User: What surface does this 88-residue minibinder cover on its target, 2-polyprenyl-6-hydroxyphenyl methylase/3-demethylubiquinone-9 3-methyltransferase?

Target sequence, possibly one domain of the protein: MISKNTICLWYDGTALDAATFYAQTFPDSDVGTVLRAPGDYPAGKQGDVLTVEFTVMGIPCLGLNGGSGVKHNEAFSFQVATDDQAETDRLWNAIVGNGGQENVCGWCKDKWGLSWQITPRVLTAAIANPDPAAAKRAFDAMMGMGKIDIAAIEAALKG

Starting binder: SKKRRRKALKKLRKLIKAIIKADSKGKDVKEIVDELKELYKEAAEEGIELPVHPLDLLKNAGVKSKKAKEALEKVIKVAEKLQEEMNQ

Predicted complex (target, then binder):
């Protein structure tokens, strides 16, 4: 039974490759049903992979091989919480080191242009700190980062 | 190249930190913001894609002074146009 709410993500022929990468990288992530095109279409031929069902940390997704005319941008991103620097480094390096690229403030893009935020829970809590000055120091520290450095966030909180 | 982009991103992060620091001390940020504009111009000339959304965060939440916000708004418009033209 198809979920009533599924995130559809656009790819240029690479939906199965992308889904496989996410399943190998993130916990609770799997590749599901692969649907092949029943006939030719502008972005592909009959028998090519048209859609791939997959999950990312339990979130149902559909990869659509819609062609080269649509590109991902920062308007959509997955925000993945992490519990320590080792987990943060592992996920960041997996995305950036497998054809992706870093951005700023804990953001990066994967090989296919999809945006990810690798966001330690320490950072989320720091920005929500009830002391506004401490929250601002943490925010300012984040603004100077690519991958998040938890120790630097904790240091910023202390002033 | 990926190496050139990494260098440009490192410079972007440095300029953002410098703008926040100068603004927090009540200092004029115009020269640093001008360097930021030059970074986007140089990146566009080399075909290097740089994110523009961090500048919106810097303007809206990073700096306090009205002059800094106004200077950043002008750079954001230039950066958006340059990045759009580079992708055509």
């Amino acid at each position: 039974m198809i979920s009533k709410n599924t995130i559809c993500l656009w790819y240029d022929g690479t939906a199965l490759d992308a889904a496989t990468f996410y399943a190998q990288t993130f916990p609770d992530s799997d590749v599901g049903t692969v649907l092949r095109a029943p006939g030719d279409y502008p972005a592909g031929k009959q028998g090519d992979v048209l859609t791939v069902e997959f999950t990312v940390m339990g979130i149902p997704c559909l990869g659509l091989n819609g062609g080269s005319g649509v590109k991902h941008n920062e308007a959509f991103s997955f925000q993945v919480a992490t519990d320590d620097q080792a987990e943060t480094d592992r996920l960041w390096n997996a995305i950036v080191g497998n054809g992706g690229q870093e951005n700023v403030c804990g953001w990066c893009k994967d090989k296919w242009g999809l945006s990810w935020q690798i966001t330690p829970r320490v950072l989320t809590a720091a920005i929500a700190n009830p002391d506004p000055a401490a929250a601002k120091r943490a925010f300012d520290a984040m603004m100077g980062m690519g991958k998040i450095d938890i120790a630097a966030i904790e240091a910023a909180l202390k002033g | 190249s990926k190496k050139r982009r990494r260098k440009a991103l490192k410079k972007l992060r440095k300029l953002i930190k410098a703008i926040i620091k100068a603004d927090s001390k009540g200092k004029d940020v115009k020269e640093i913001v001008d360097e930021l504009k030059e970074l986007y111009k140089e990146a566009a000339e080399e075909g290097i894609e740089l994110p523009v959304h961090p500048l919106d965060l810097l303007k809206n939440a990073g700096v306090k002074s009205k002059k800094a916000k106004e200077a950043l708004e002008k750079v954001i418009k230039v950066a958006e146009k340059l990045q759009e033209e580079m992708n055509q």

Model: It covers a target strand running from Gln101 to Val104, a helical stretch from Lys136 to Gly144, and nearby loops, mainly using its own first and third helices. All structures and outcomes here are computed rather than measured, so they are plausible but unconfirmed.

User: Call the best design so far the incumbent, and build each variant on it. Real talk, is R5L bad news for binding?

Model: No, the prediction is neutral, and the starting design stays. Binder Arg5, in helix 1, hydrogen bonds to target Gln101, Asn103 and the backbone of Glu102. Leucine still rests against Gln101, but its side chain cannot form those bonds, and a salt bridge from binder Glu49 to target Lys109 also disappears. These polar links may add little net stability, perhaps because water competes for them.

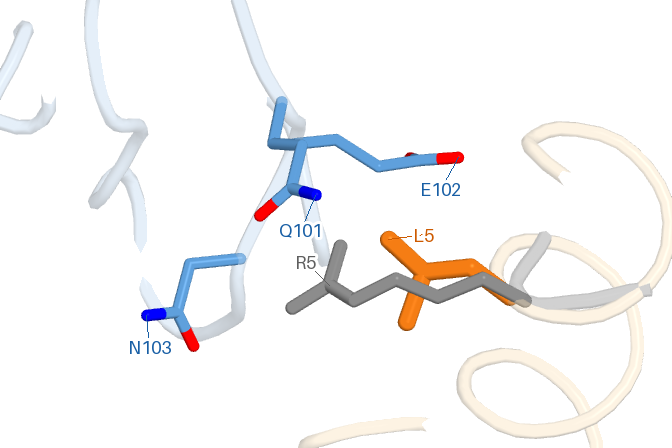
Binder change R5L beside target Gln101, Glu102 and Asn103, with the old side chain gray, the new one orange and target residues blue. These views use one predicted model apiece and draw its polar contacts as dashes; the text follows the consensus of the predictions, so the two can differ.

User: I'm curious whether L12N leaves the target bound more firmly than the incumbent does.

Model: No, far less firmly in the model, so Leu12 stays. This helix 1 leucine only grazes target Val104, yet with asparagine the binder has no reliable placement. So slight a contact hardly explains the loss. Leucine may instead support the binder's fold, a job that a polar residue poorly suited to helices would struggle with.

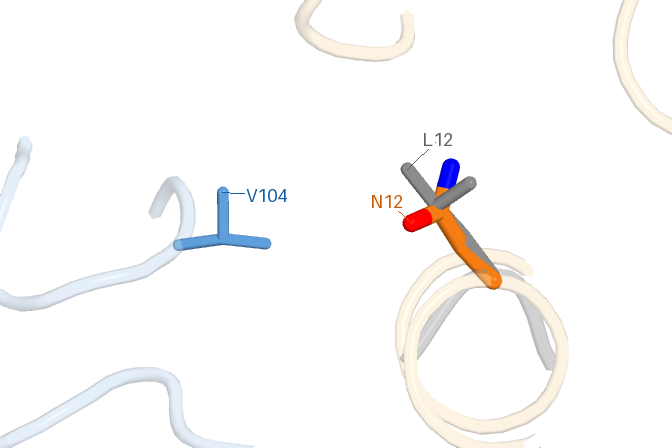
Binder change L12N near target Val104.

User: Suppose A61G were introduced into the binder. What would happen to its binding?

Model: It is predicted to improve, and A61G joins the incumbent. Binder Ala61, in helix 3, sits against target Phe139, whereas glycine only brushes Phe139 and Lys136. Lighter contact does not explain a gain. Glycine's backbone freedom might help neighboring binder Gly62 hydrogen bond to target Lys136, but that is conjecture.

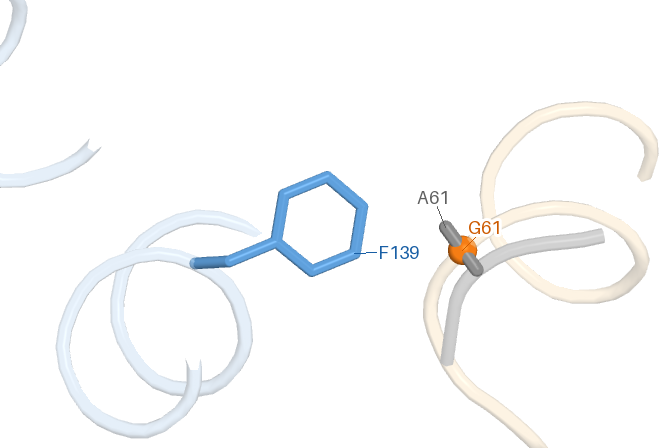
Binder change A61G beside target Phe139.

User: True or false: the variant with R6K and L9N binds less tightly than the incumbent.

Model: True, predicted binding is far weaker, and neither change is kept. In the incumbent's helix 1, Arg6 forms a salt bridge with target Glu102, and Leu9 lies against the same residue. The variant finds no convincing binding position. Lysine preserves the positive charge while asparagine gives up a hydrophobic surface, making L9N the likelier suspect, but the two effects cannot be separated.

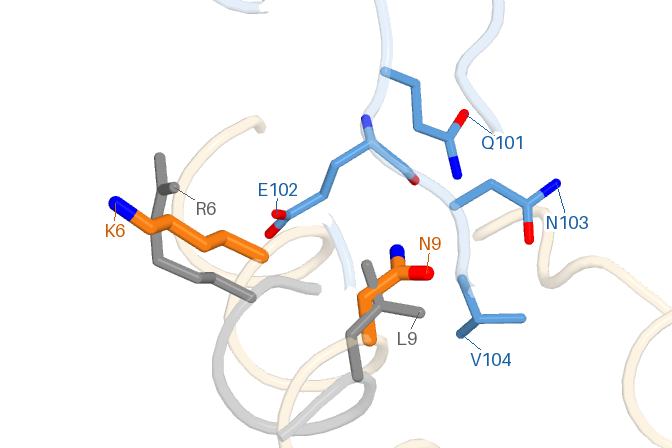
Binder changes L9N and R6K along target Gln101 to Val104.

User: What happens to binding when the binder carries L57Y?

Model: Modelled binding deteriorates sharply, so the incumbent stands. Binder Leu57, in helix 3, makes hydrophobic contact with target Met143. With tyrosine, the model cannot settle on how the proteins meet. A bulky, rigid ring may not fit the space beside that methionine.

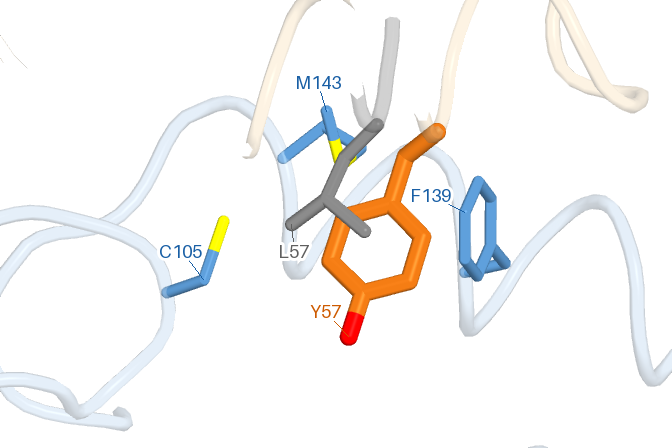
Binder change L57Y among target Cys105, Phe139 and Met143.

User: Does R13A together with L57M compromise recognition of the target?

Model: Yes, predicted recognition is badly compromised, and both are dropped. Binder Arg13 stretches from helix 1 across target Val104, Gly144 and Met145, while alanine reaches only Gly144. Binder Met57 keeps leucine's contact with target Met143 and adds Cys105. Losing the long arginine that spans strand and helix is a plausible cause, though methionine could share the blame.

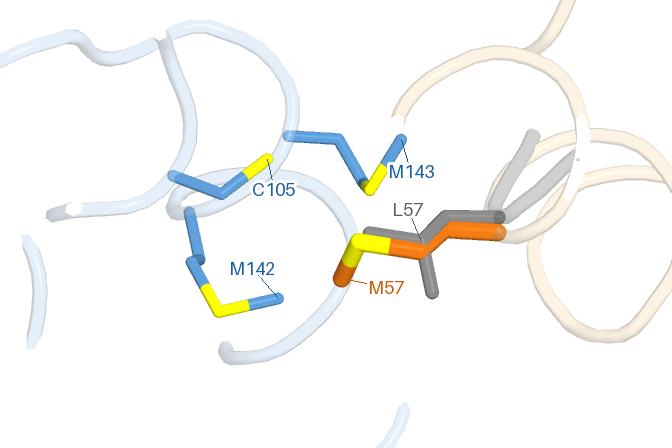
Binder change L57M near target Cys105, Met142 and Met143.

User: Real talk, is G61P bad news for binding?

Model: Yes, computed binding suffers, and Gly61 stays. Proline makes fuller contact with target Phe139 than glycine does, but binder His53 loses its contact with target Trp107. Proline restricts the backbone and lacks an amide hydrogen, so it may distort helix 3 enough to matter two turns away.

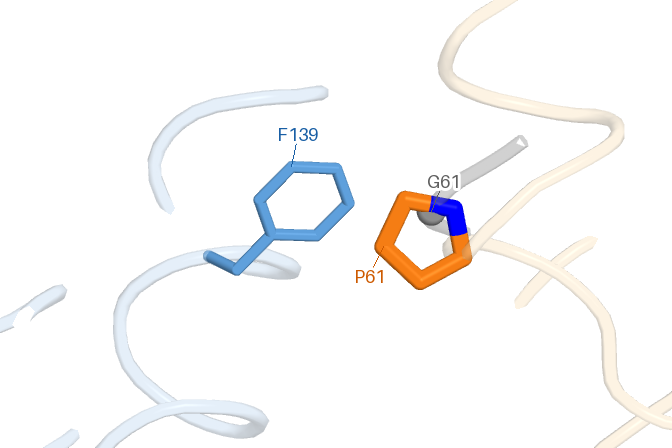
Binder change G61P beside target Phe139.

User: I'd appreciate your insight on whether H53F leaves the target bound more firmly than the incumbent does.

Model: Yes, more firmly by prediction, and H53F is carried forward. Binder His53, in helix 3, touches target Glu74 and Trp107. Phenylalanine keeps both contacts and also reaches Val104. Its nonpolar ring probably suits the valine and tryptophan surface better than the more polar histidine does.

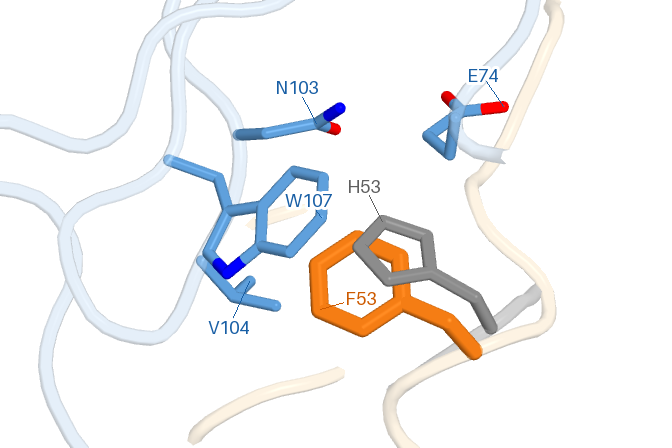
Binder change H53F among target Glu74, Asn103, Val104 and Trp107.

User: Suppose G61L were introduced. What would happen to binding?

Model: Little change is expected, so the incumbent keeps Gly61. Leucine settles against target Phe139, which glycine only skims, with no evident benefit. Small size therefore cannot be the whole reason glycine outdoes alanine, and proline's trouble looks more like backbone geometry than bulk.

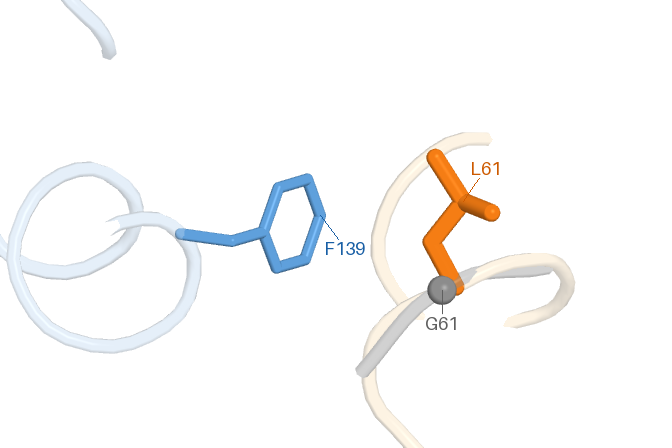
Binder change G61L beside target Phe139.

User: True or false: the variant with I16M and E73D binds less tightly than the incumbent.

Model: False; it is predicted to bind more tightly and becomes the incumbent. In binder helix 1, Met16 lies against target Met143, as isoleucine does. Binder position 73, in helix 4, has no lasting target contact with either acidic side chain. Elsewhere, binder Leu57 gains contact with target Cys105, suggesting subtle repacking, but neither change can be credited alone.

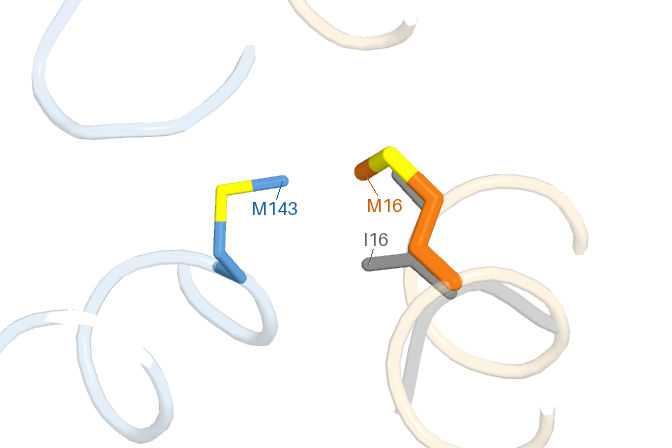
Binder change I16M beside target Met143.

User: What happens to binding when the binder carries K17R?

Model: Predicted binding stays level, and Lys17 remains. This helix 1 lysine rests on target Gly144. Arginine also touches Asp140 and Met143 and hydrogen bonds to the Asp140 backbone. The cost of immobilizing a long side chain and stripping away its water may cancel those gains.

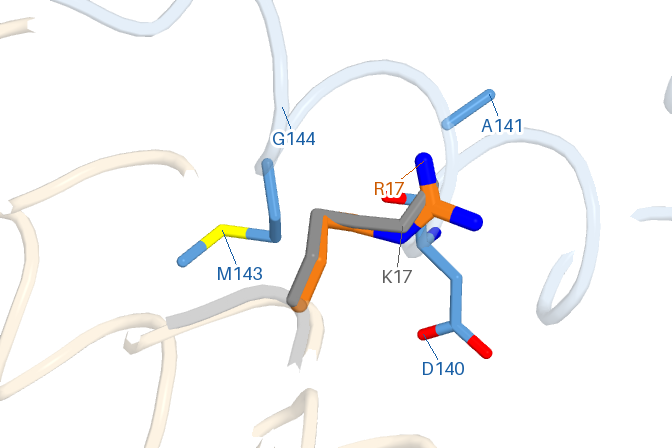
Binder change K17R near target Asp140, Ala141, Met143 and Gly144.

User: Does E49R compromise recognition of the target?

Model: No, modelled recognition is essentially unaffected, and the incumbent keeps Glu49. This binder loop residue forms a salt bridge with target Lys109 but also sits near the negatively charged target Glu74. Arginine finds no consistent partner. Removing an attraction and a repulsion together may leave the balance unchanged.

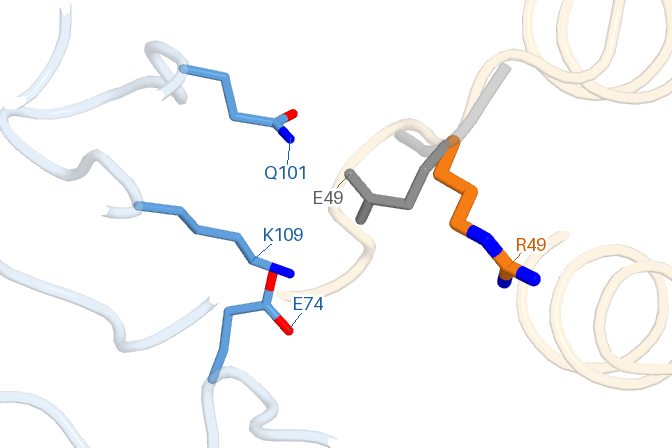
Binder change E49R near target Glu74, Gln101 and Lys109.

User: Real talk, is combining R5H, L12F, M16V and K17R bad news for binding?

Model: Yes, predicted binding suffers greatly, and none is kept. Binder His5 retains the hydrogen bond to target Gln101 but loses arginine's bonds to Asn103 and the Glu102 backbone. Binder Phe12 meets target Val104 more fully than leucine, binder Val16 still touches target Met143, and binder Arg17 hydrogen bonds to the target's Gly144 backbone.

Elsewhere, binder Lys2 gains a bond to the target's Val96 backbone, and binder Leu9 reaches target Asn103. However, binder Arg13 loses its bond to the Gly144 backbone, while binder Phe53 and Leu57 lose contact with target Val104 and Cys105, respectively. The four helix 1 changes may together shift how both helices sit, with no single culprit identifiable.

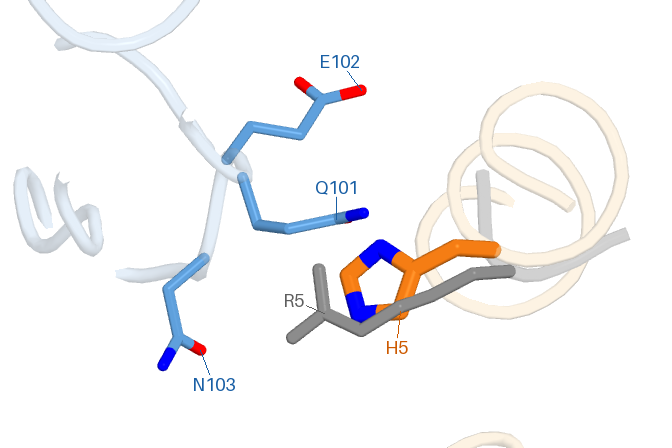
Binder change R5H beside target Gln101, Glu102 and Asn103.

User: I'm curious whether R5Y, M16I, P54V and L57K together leave the target bound more firmly than the incumbent does.

Model: Yes, more firmly in the model, and all four enter the incumbent. Binder Tyr5 lies along target Gln101 and Glu102 and keeps the bond to the Glu102 backbone. It gives up arginine's other hydrogen bonds but also removes a positive charge near target Lys109. Binder Ile16 restores the starting residue, still against target Met143. In helix 3, Val54 takes over proline's contact with target Val104. Binder Lys57 touches Met143, presumably through its hydrocarbon stem, but lacks leucine's contact with target Cys105.

Binder Leu9 gains target Asn103 and Val104, and binder Pro51 also reaches Val104. Meanwhile, binder Arg13 loses its bond to the target's Gly144 backbone, and binder Glu49 loses its bridge to Lys109. A closer fit along the strand may outweigh the polar losses, though no change is isolated.

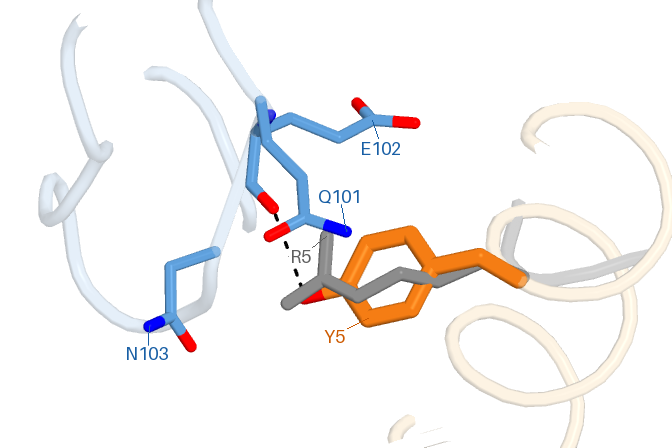
Binder change R5Y beside target Gln101, Glu102 and Asn103.

User: Suppose V54L were introduced. What would happen to binding?

Model: It is expected to weaken, so Val54 stays. Leucine keeps valine's contact with target Val104 and extends to Met143. The longer side chain may crowd a spot that binder Ile16 and Lys57 already serve.

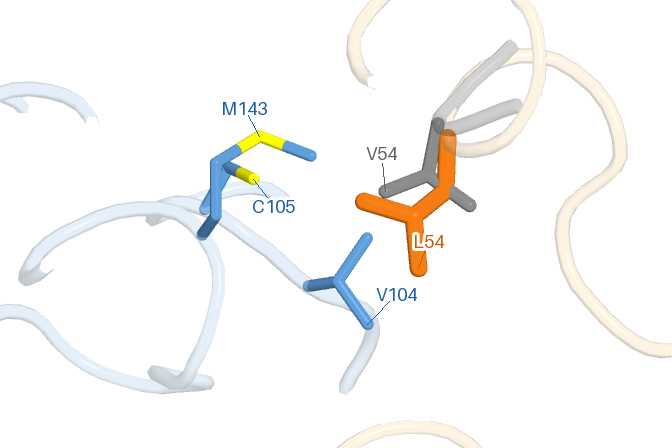
Binder change V54L among target Val104, Cys105 and Met143.

User: Which design comes out best overall?

Model: The incumbent, carrying R5Y, H53F, P54V, L57K, A61G and E73D. Its predicted binding is far better than the starting design's, and its interface is modelled with confidence.

Its sequence: SKKRYRKALKKLRKLIKAIIKADSKGKDVKEIVDELKELYKEAAEEGIELPVFVLDKLKNGGVKSKKAKEALDKVIKVAEKLQEEMNQ

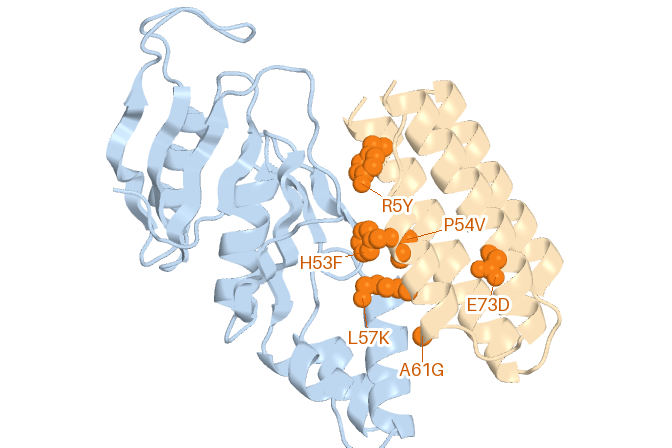
The whole final complex, with the target pale blue, the binder pale orange and side chains that differ from the start as orange spheres.

User: What does this target want from a binder?

Model: The predictions favor well-fitted, largely nonpolar contact around target Val104 and Met143. On the strand side, that means a hydrophobic ring at binder position 53, reaching target Trp107, and valine rather than leucine at 54. Binder Tyr5, Leu9 and Pro51 line the strand too, though their individual worth is untested. On the helical side, binder Ile16, Ile20 and Lys57 surround Met143, while a long side chain such as Arg13 spans both surfaces. Glycine or leucine serves at binder position 61.

The predictions disfavor asparagine at binder position 12, tyrosine at 57 and proline at 61. Combined changes also suggest caution about making position 9 polar or shortening 13. Adding or removing polar contacts at binder positions 5, 17 and 49 makes little computed difference, so the predictions favor attending to the fit of the central side chains first.